The surface covered by this nanobody combined several β-strands with the side of a helix, on a halobacterial output domain-containing protein from Halogranum. The sequence used may be just one domain of that protein.

Target: MNDEQANGRQSESLAPADRADAATATTVVLSYAPATERVATALSAESYRTYLCRTRRGPVAVGDEFEEFVSCGCGTTRDITLRVEDTVDGAVVTNETRFVFEPRDERGG

Starting nanobody: QVQLQESGGGLVQAGGSLRLSCAASERSSGAFTMGWFRQAPGREREFLAQISYTGRSTYYAESVKDRTTISRDNAKNTVYLEMNNLNADDTGIYFCAASPVYFGPREELVNYWGQGTQVTVSS

Predicted complex (target, then binder):
Amino acid sequence: MNDEQANGRQSESLAPADRADAATATTVVLSYAPATERVATALSAESYRTYLCRTRRGPVAVGDEFEEFVSCGCGTTRDITLRVEDTVDGAVVTNETRFVFEPRDERGG
Amino acid sequence: QVQLQESGGGLVQAGGSLRLSCAASERSSGAFTMGWFRQAPGREREFLAQISYTGRSTYYAESVKDRTTISRDNAKNTVYLEMNNLNADDTGIYFCAASPVYFGPREELVNYWGQGTQVTVSS
């Protein structure tokens, strides 16, 4: 509804209505790099998965990549890259979407 | 809410093989990293193997990797464990496990467990 307020500006932000027609992803499978145990442990936190639902809400596609950070403790962070490997039942991230993480061992490539 | 159903347990002869199956109740339920643990009588539960949703990442406990294969069929929401050359030390309850993350031997990262299926190796 409110998505049509833009008046000939810059192109597009896409209208939210188009995305509202897409089905909710019940699960999004993400691969992560670098594939270390510290990163895996950080990604296991419920707070991190909640953070992704809030910050990455909206449509996603297989092959999309996000630059992210994880906390490594002691006030430090580690840069990581997440990549969408699959979506289940739909392609829109909502607060109900679950994230599943798998290591990307050929990260070096 | 995820339900895991193991099958394929029972009595097996020493030197033989087993093939266990674990079916997730729904497709979205089976989108996890899945794996297997076992618990012998009087021992702590031990990790055997895991496989990522895409099947691209597998990991095996060192003690069984030379005779164990984990695989999955996502069309059936099912993960399989094959183990060859069984002996009496392989007797125990085998549990299916699922998690949104790679868990390895770390049981605290497992979110869902099956009920377990008994495997008994006779000599």

All structures and binding outcomes here are computed predictions, not measurements. Residues are numbered sequentially along each chain, without an antibody numbering scheme. Substitutions were always in the binder, and each variant was made from and compared with the incumbent, the best design up to that point.

A31S/L109N gave a poorer predicted binder. The binder's Ala31, in CDR1, had rested against target Thr27, while its Leu109, in CDR3, had grazed Ser44 on the target helix. The variant had no reliable pose. Making both side chains polar may have cost hydrophobic contact, but neither substitution could be blamed individually.

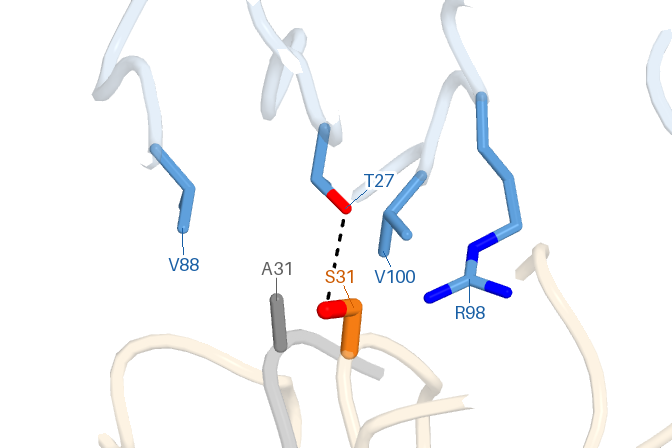
A31S beside target Thr27, Val88, Arg98 and Val100, with the old side chain gray, the new one orange and target residues blue, as in every close-up. Only one of the repeated predictions is pictured each time, with dashes for its possible hydrogen bonds; only those that persist from model to model count as bonds in the text.

R27S/L109F was disfavored by the calculation. The binder's Arg27, in CDR1, had no consistent partner at this stage, and its Leu109 only brushed target Ser44. The new complex could not be modelled with confidence. Phenylalanine kept position 109 hydrophobic but may have been the wrong shape, although the loss of arginine could also have mattered.

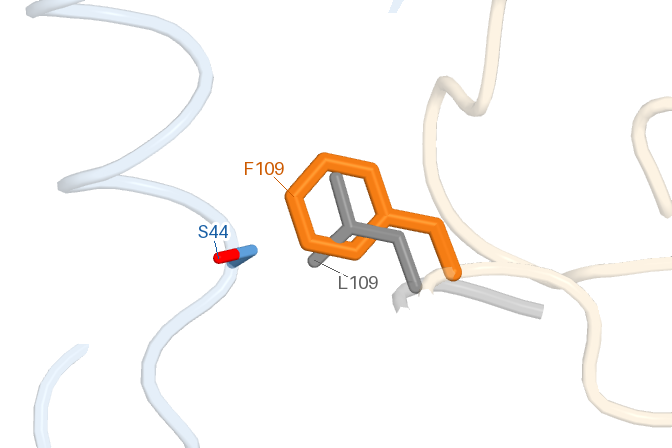
L109F shown with target Ser44.

With V101K, the nanobody was expected to be a weaker binder. Its Val101, in CDR3, had sat against target Ser44, and no dependable pose emerged with lysine. A long, charged side chain probably suited this spot against the helix less well than a compact, nonpolar one.

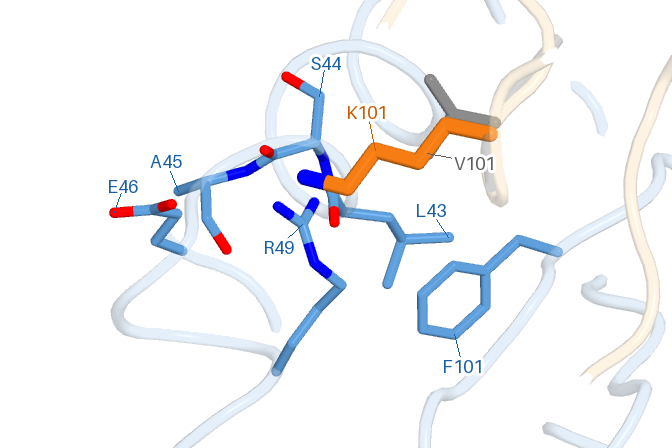
V101K laid onto the earlier design's pose, near target Leu43, Ser44, Glu46, Arg49 and Phe101.

The calculation disfavored Y53T/V101A. In CDR2, the binder's Tyr53 had packed against target Val29 and Asp86 and hydrogen-bonded to the latter, while its Val101 met target Ser44. Both replacements were smaller, so lost surface contact was a plausible cause, but the pose was too uncertain to confirm that.

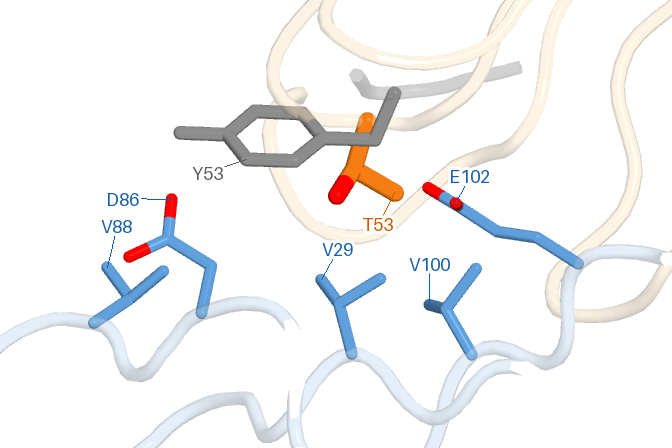
Y53T among target Val29, Asp86, Val88, Val100 and Glu102.

S29G/F32W left predicted binding about the same. In CDR1, glycine gave up Ser29's faint contact with target Arg98, and tryptophan lay against that arginine as Phe32 had. Either aromatic ring offers a broad face to an arginine side chain. Elsewhere, the binder's Pro100 reached target Arg49, and its Arg106 gained packing and a salt bridge with target Glu37, without net benefit.

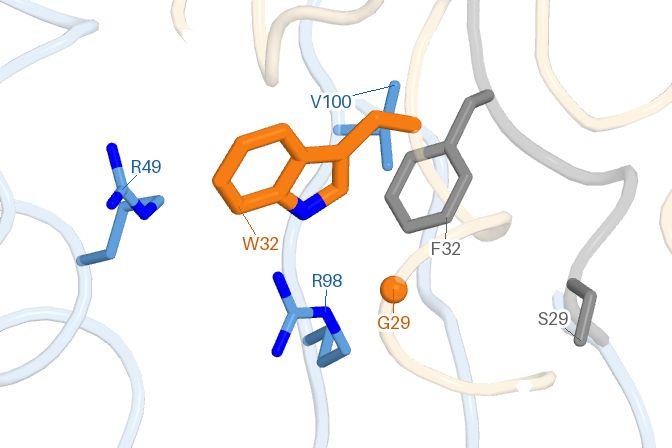
F32W and S29G with target Arg49, Arg98 and Val100.

S29N was neither favored nor disfavored. The binder's Ser29 had only skimmed target Arg98, so there was perhaps little to lose, although the asparagine variant gave no trustworthy pose to inspect.

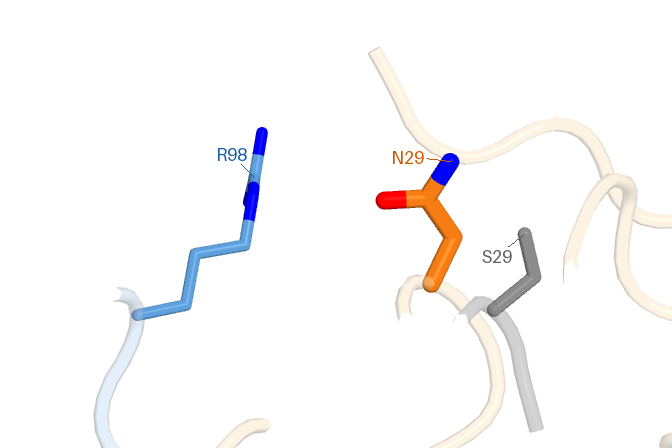
S29N next to target Arg98.

S52T produced a far better predicted binder and became the incumbent. In CDR2, the binder's Ser52 had both packed against and hydrogen-bonded to target Glu102, whereas threonine retained only the packing. Its extra methyl group might have helped settle the loop in this design, but the contacts did not explain so large a gain.

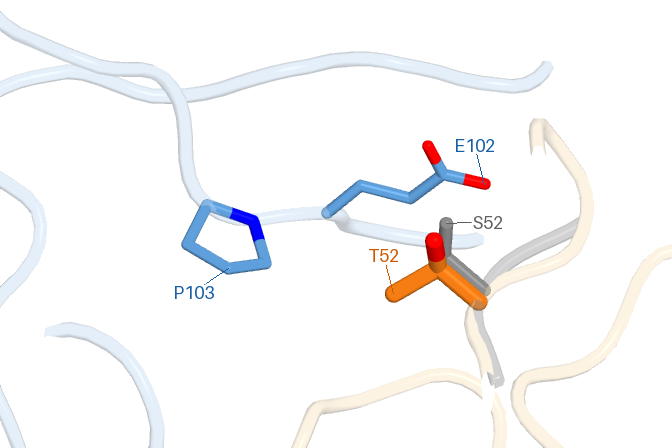
S52T alongside target Glu102 and Pro103.

L109V was strongly disfavored. The binder's Leu109 had lightly touched target Thr41 and Ser44, and the shorter valine grazed only Ser44. That was a small contact change for such a large effect. Leucine's particular shape may have supported CDR3 against the helix, which would also fit the earlier paired substitutions to asparagine and phenylalanine.

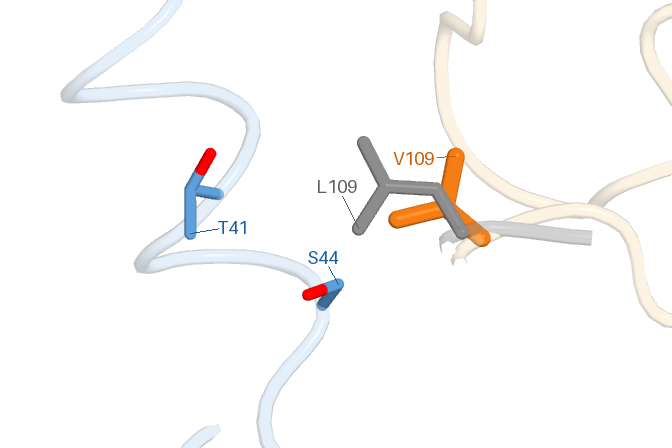
L109V facing target Thr41 and Ser44.

Y102P was expected to be a stronger binder, and it was carried forward with Thr52. The binder's Tyr102, in CDR3, had leaned on target Pro103. Proline kept that contact and added one with target Tyr32. A compact, nonpolar residue seemed to fit here better than a long aromatic one.

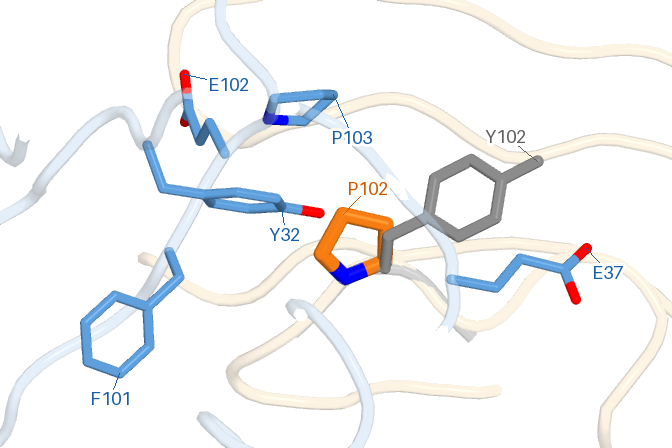
Y102P amid target Tyr32, Glu37, Phe101, Glu102 and Pro103.

F32N made a much poorer predicted binder. In the incumbent, the binder's Phe32 lay against target Arg98 and Val100, and with asparagine no convincing pose was found. A small polar amide probably could not replace the hydrophobic surface that phenylalanine, or tryptophan, presented to this strand.

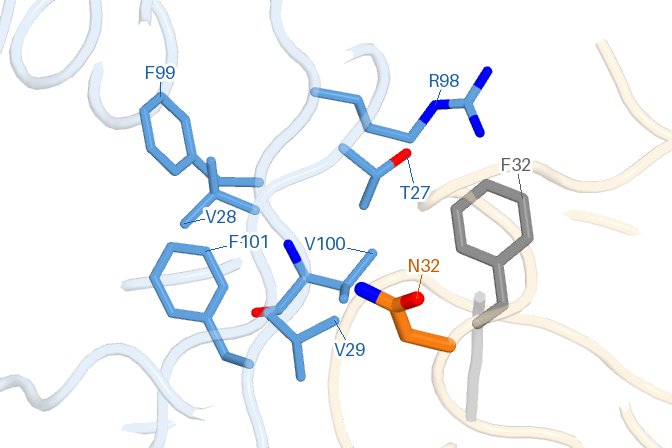
F32N laid onto the earlier design's pose, near target Thr27, Val29, Arg98, Val100 and Phe101.

The calculation favored T58D/P100V, so both substitutions joined Thr52 and Pro102 in the incumbent. Binder position 58, in CDR2, made no steady contact as either threonine or aspartate. In CDR3, valine preserved Pro100's packing on target Val100 and its backbone hydrogen bond to target Phe101, while also reaching target Arg98. Valine suits an extended backbone and was the more obvious explanation, but the two were not tested separately.

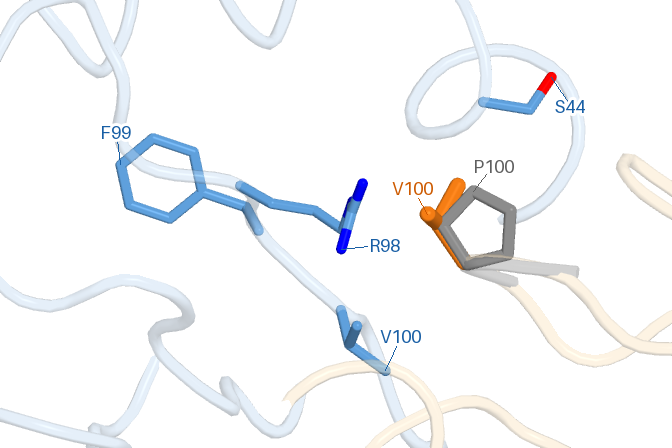
P100V with target Ser44, Arg98, Phe99 and Val100.

R56Y was about as good a predicted binder as the incumbent. The binder's Arg56, in CDR2, had formed a salt bridge with target Glu85, and tyrosine found no lasting partner. The bridge apparently contributed little, as is common when water competes for both charges.

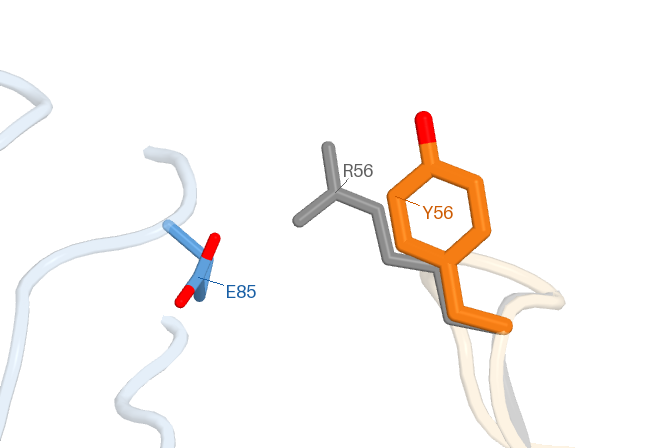
R56Y near target Glu85.

S57I also made no real difference to predicted binding. The binder's Ser57 had touched target Pro103, but the larger isoleucine did not hold that contact, and the neighboring Arg56 lost its bridge to target Glu85. This end of CDR2 appeared tolerant of change.

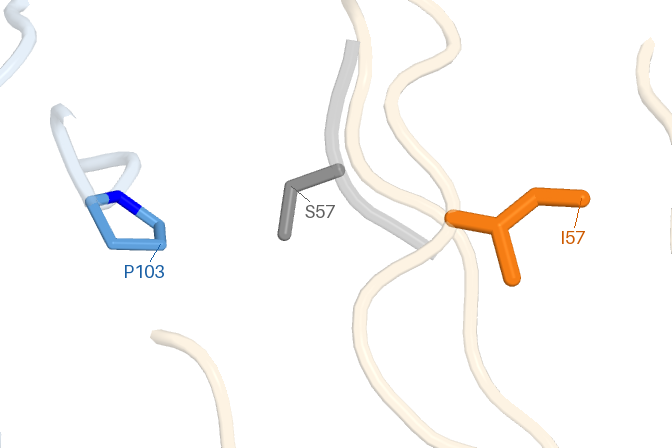
S57I beside target Pro103.

For R27T/F32L, the calculation showed no clear preference. The binder's Arg27 had by then acquired a salt bridge with target Asp89, which threonine lost. Leucine only brushed target Arg98 and Val100, where Phe32 had packed on Arg98. Taken with the tryptophan and asparagine results, this suggested that position 32 needed hydrophobic bulk more than an aromatic ring as such.

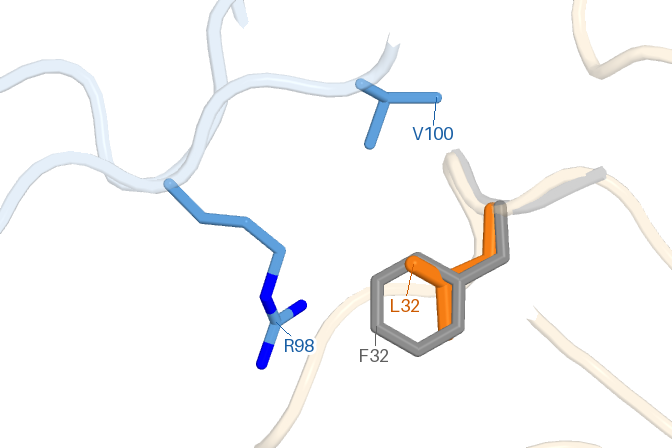
F32L against target Arg98 and Val100.

P102Y, which restored the original tyrosine, was a poorer predicted binder. Tyrosine kept the contact with target Pro103 but lost the one with target Tyr32. The binder's Arg56 also exchanged its bridge to target Glu85 for contact with Pro103. Since losing that bridge had been tolerated, the fit at binder position 102 was the likelier cause.

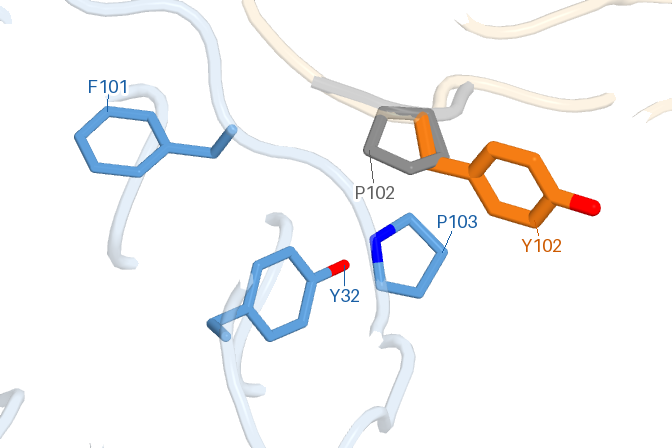
P102Y with target Tyr32, Phe101 and Pro103.

The reversion T52S left the prediction essentially unchanged. Both binder residues packed against target Glu102. Threonine's large earlier advantage therefore seemed to depend on the surrounding design, perhaps fading once CDR3 had changed, and the contacts offered no explanation.

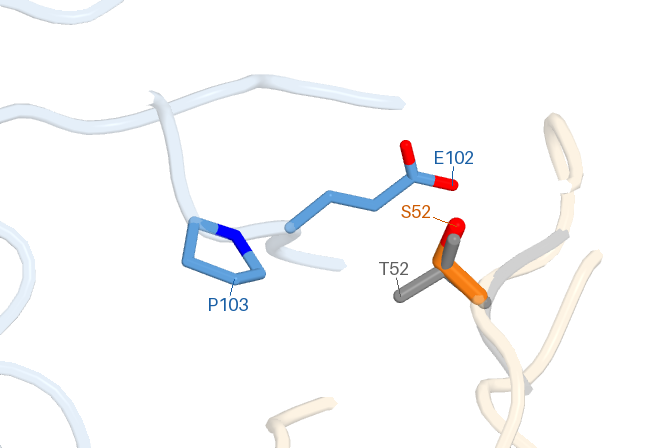
T52S next to target Glu102 and Pro103.

P102V was expected to bind about as strongly as the incumbent. Valine stayed against target Pro103 but did not reach target Tyr32. Neither the Tyr32 contact nor the proline ring thus appeared essential, and what proline and valine shared, in contrast to tyrosine, was a small nonpolar shape.

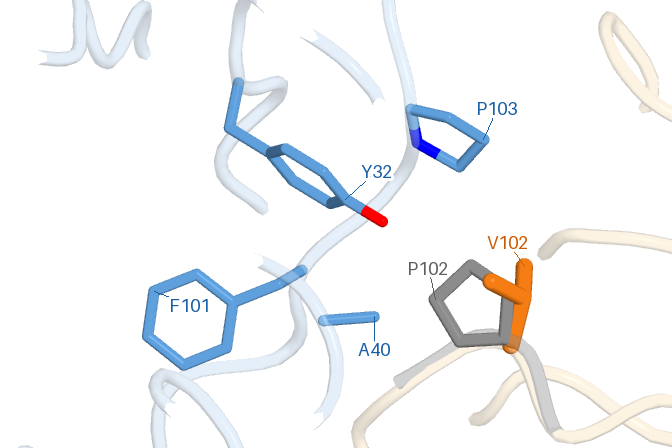
P102V among target Tyr32, Ala40, Phe101 and Pro103.

V100W/P102Y was expected to be a far weaker binder. Tryptophan retained the packing on target Arg98 and the backbone hydrogen bond to target Phe101, but lost contact with target Val100. Tyrosine again gave up target Tyr32, and the binder's Arg56 lost its bridge to target Glu85. P102Y alone had cost less, which suggested that the bulky tryptophan added a penalty, at least in this combination.

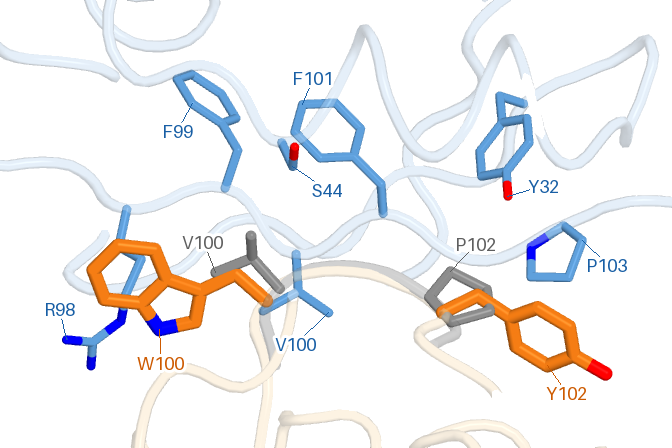
V100W and P102Y with target Tyr32, Ser44, Arg98, Val100, Phe101 and Pro103.

The best design overall carried S52T/T58D/P100V/Y102P. It was a far better predicted binder than the starting nanobody, and its interface was modelled with confidence.

Final nanobody: QVQLQESGGGLVQAGGSLRLSCAASERSSGAFTMGWFRQAPGREREFLAQITYTGRSDYYAESVKDRTTISRDNAKNTVYLEMNNLNADDTGIYFCAASVVPFGPREELVNYWGQGTQVTVSS

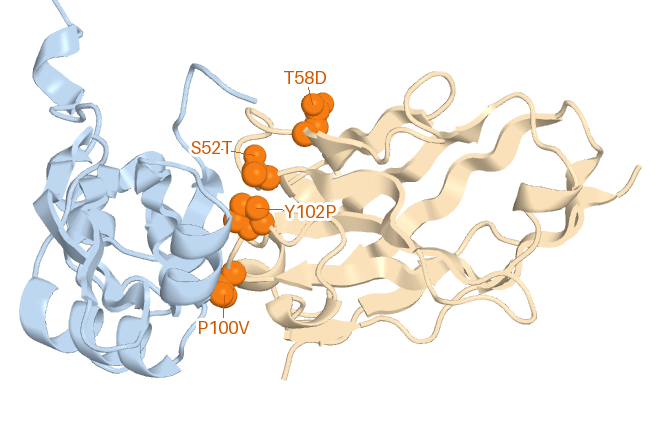
The whole final complex, with the target pale blue, the binder pale orange and side chains that differ from the start as orange spheres.

For this target, the predictions favored compact, nonpolar residues at binder positions 100 to 102. Valine at 100 covered target Arg98 and Val100 while its backbone bonded to target Phe101. Valine at 101 nestled against target Ala40, Leu43, Ser44 and Phe101, and either proline or valine at 102 met target Pro103. On the flanks, the calculation favored a sizeable hydrophobic residue at binder position 32, against target Arg98, and leucine at 109, beside target Thr41.

In CDR2, threonine at 52 was the safer predicted choice against target Glu102, though serine matched it in the final design. The binder's Tyr53 and Thr54 also hydrogen-bonded to that glutamate, and its Arg106 to target Thr41, but none of these three was tested alone. The salt bridges from binder positions 27 and 56 appeared dispensable. The predictions argued against lysine at binder position 101, tyrosine at 102, asparagine at 32 and valine at 109, and more tentatively against tryptophan at 100 or shrinking 53 and 101 together.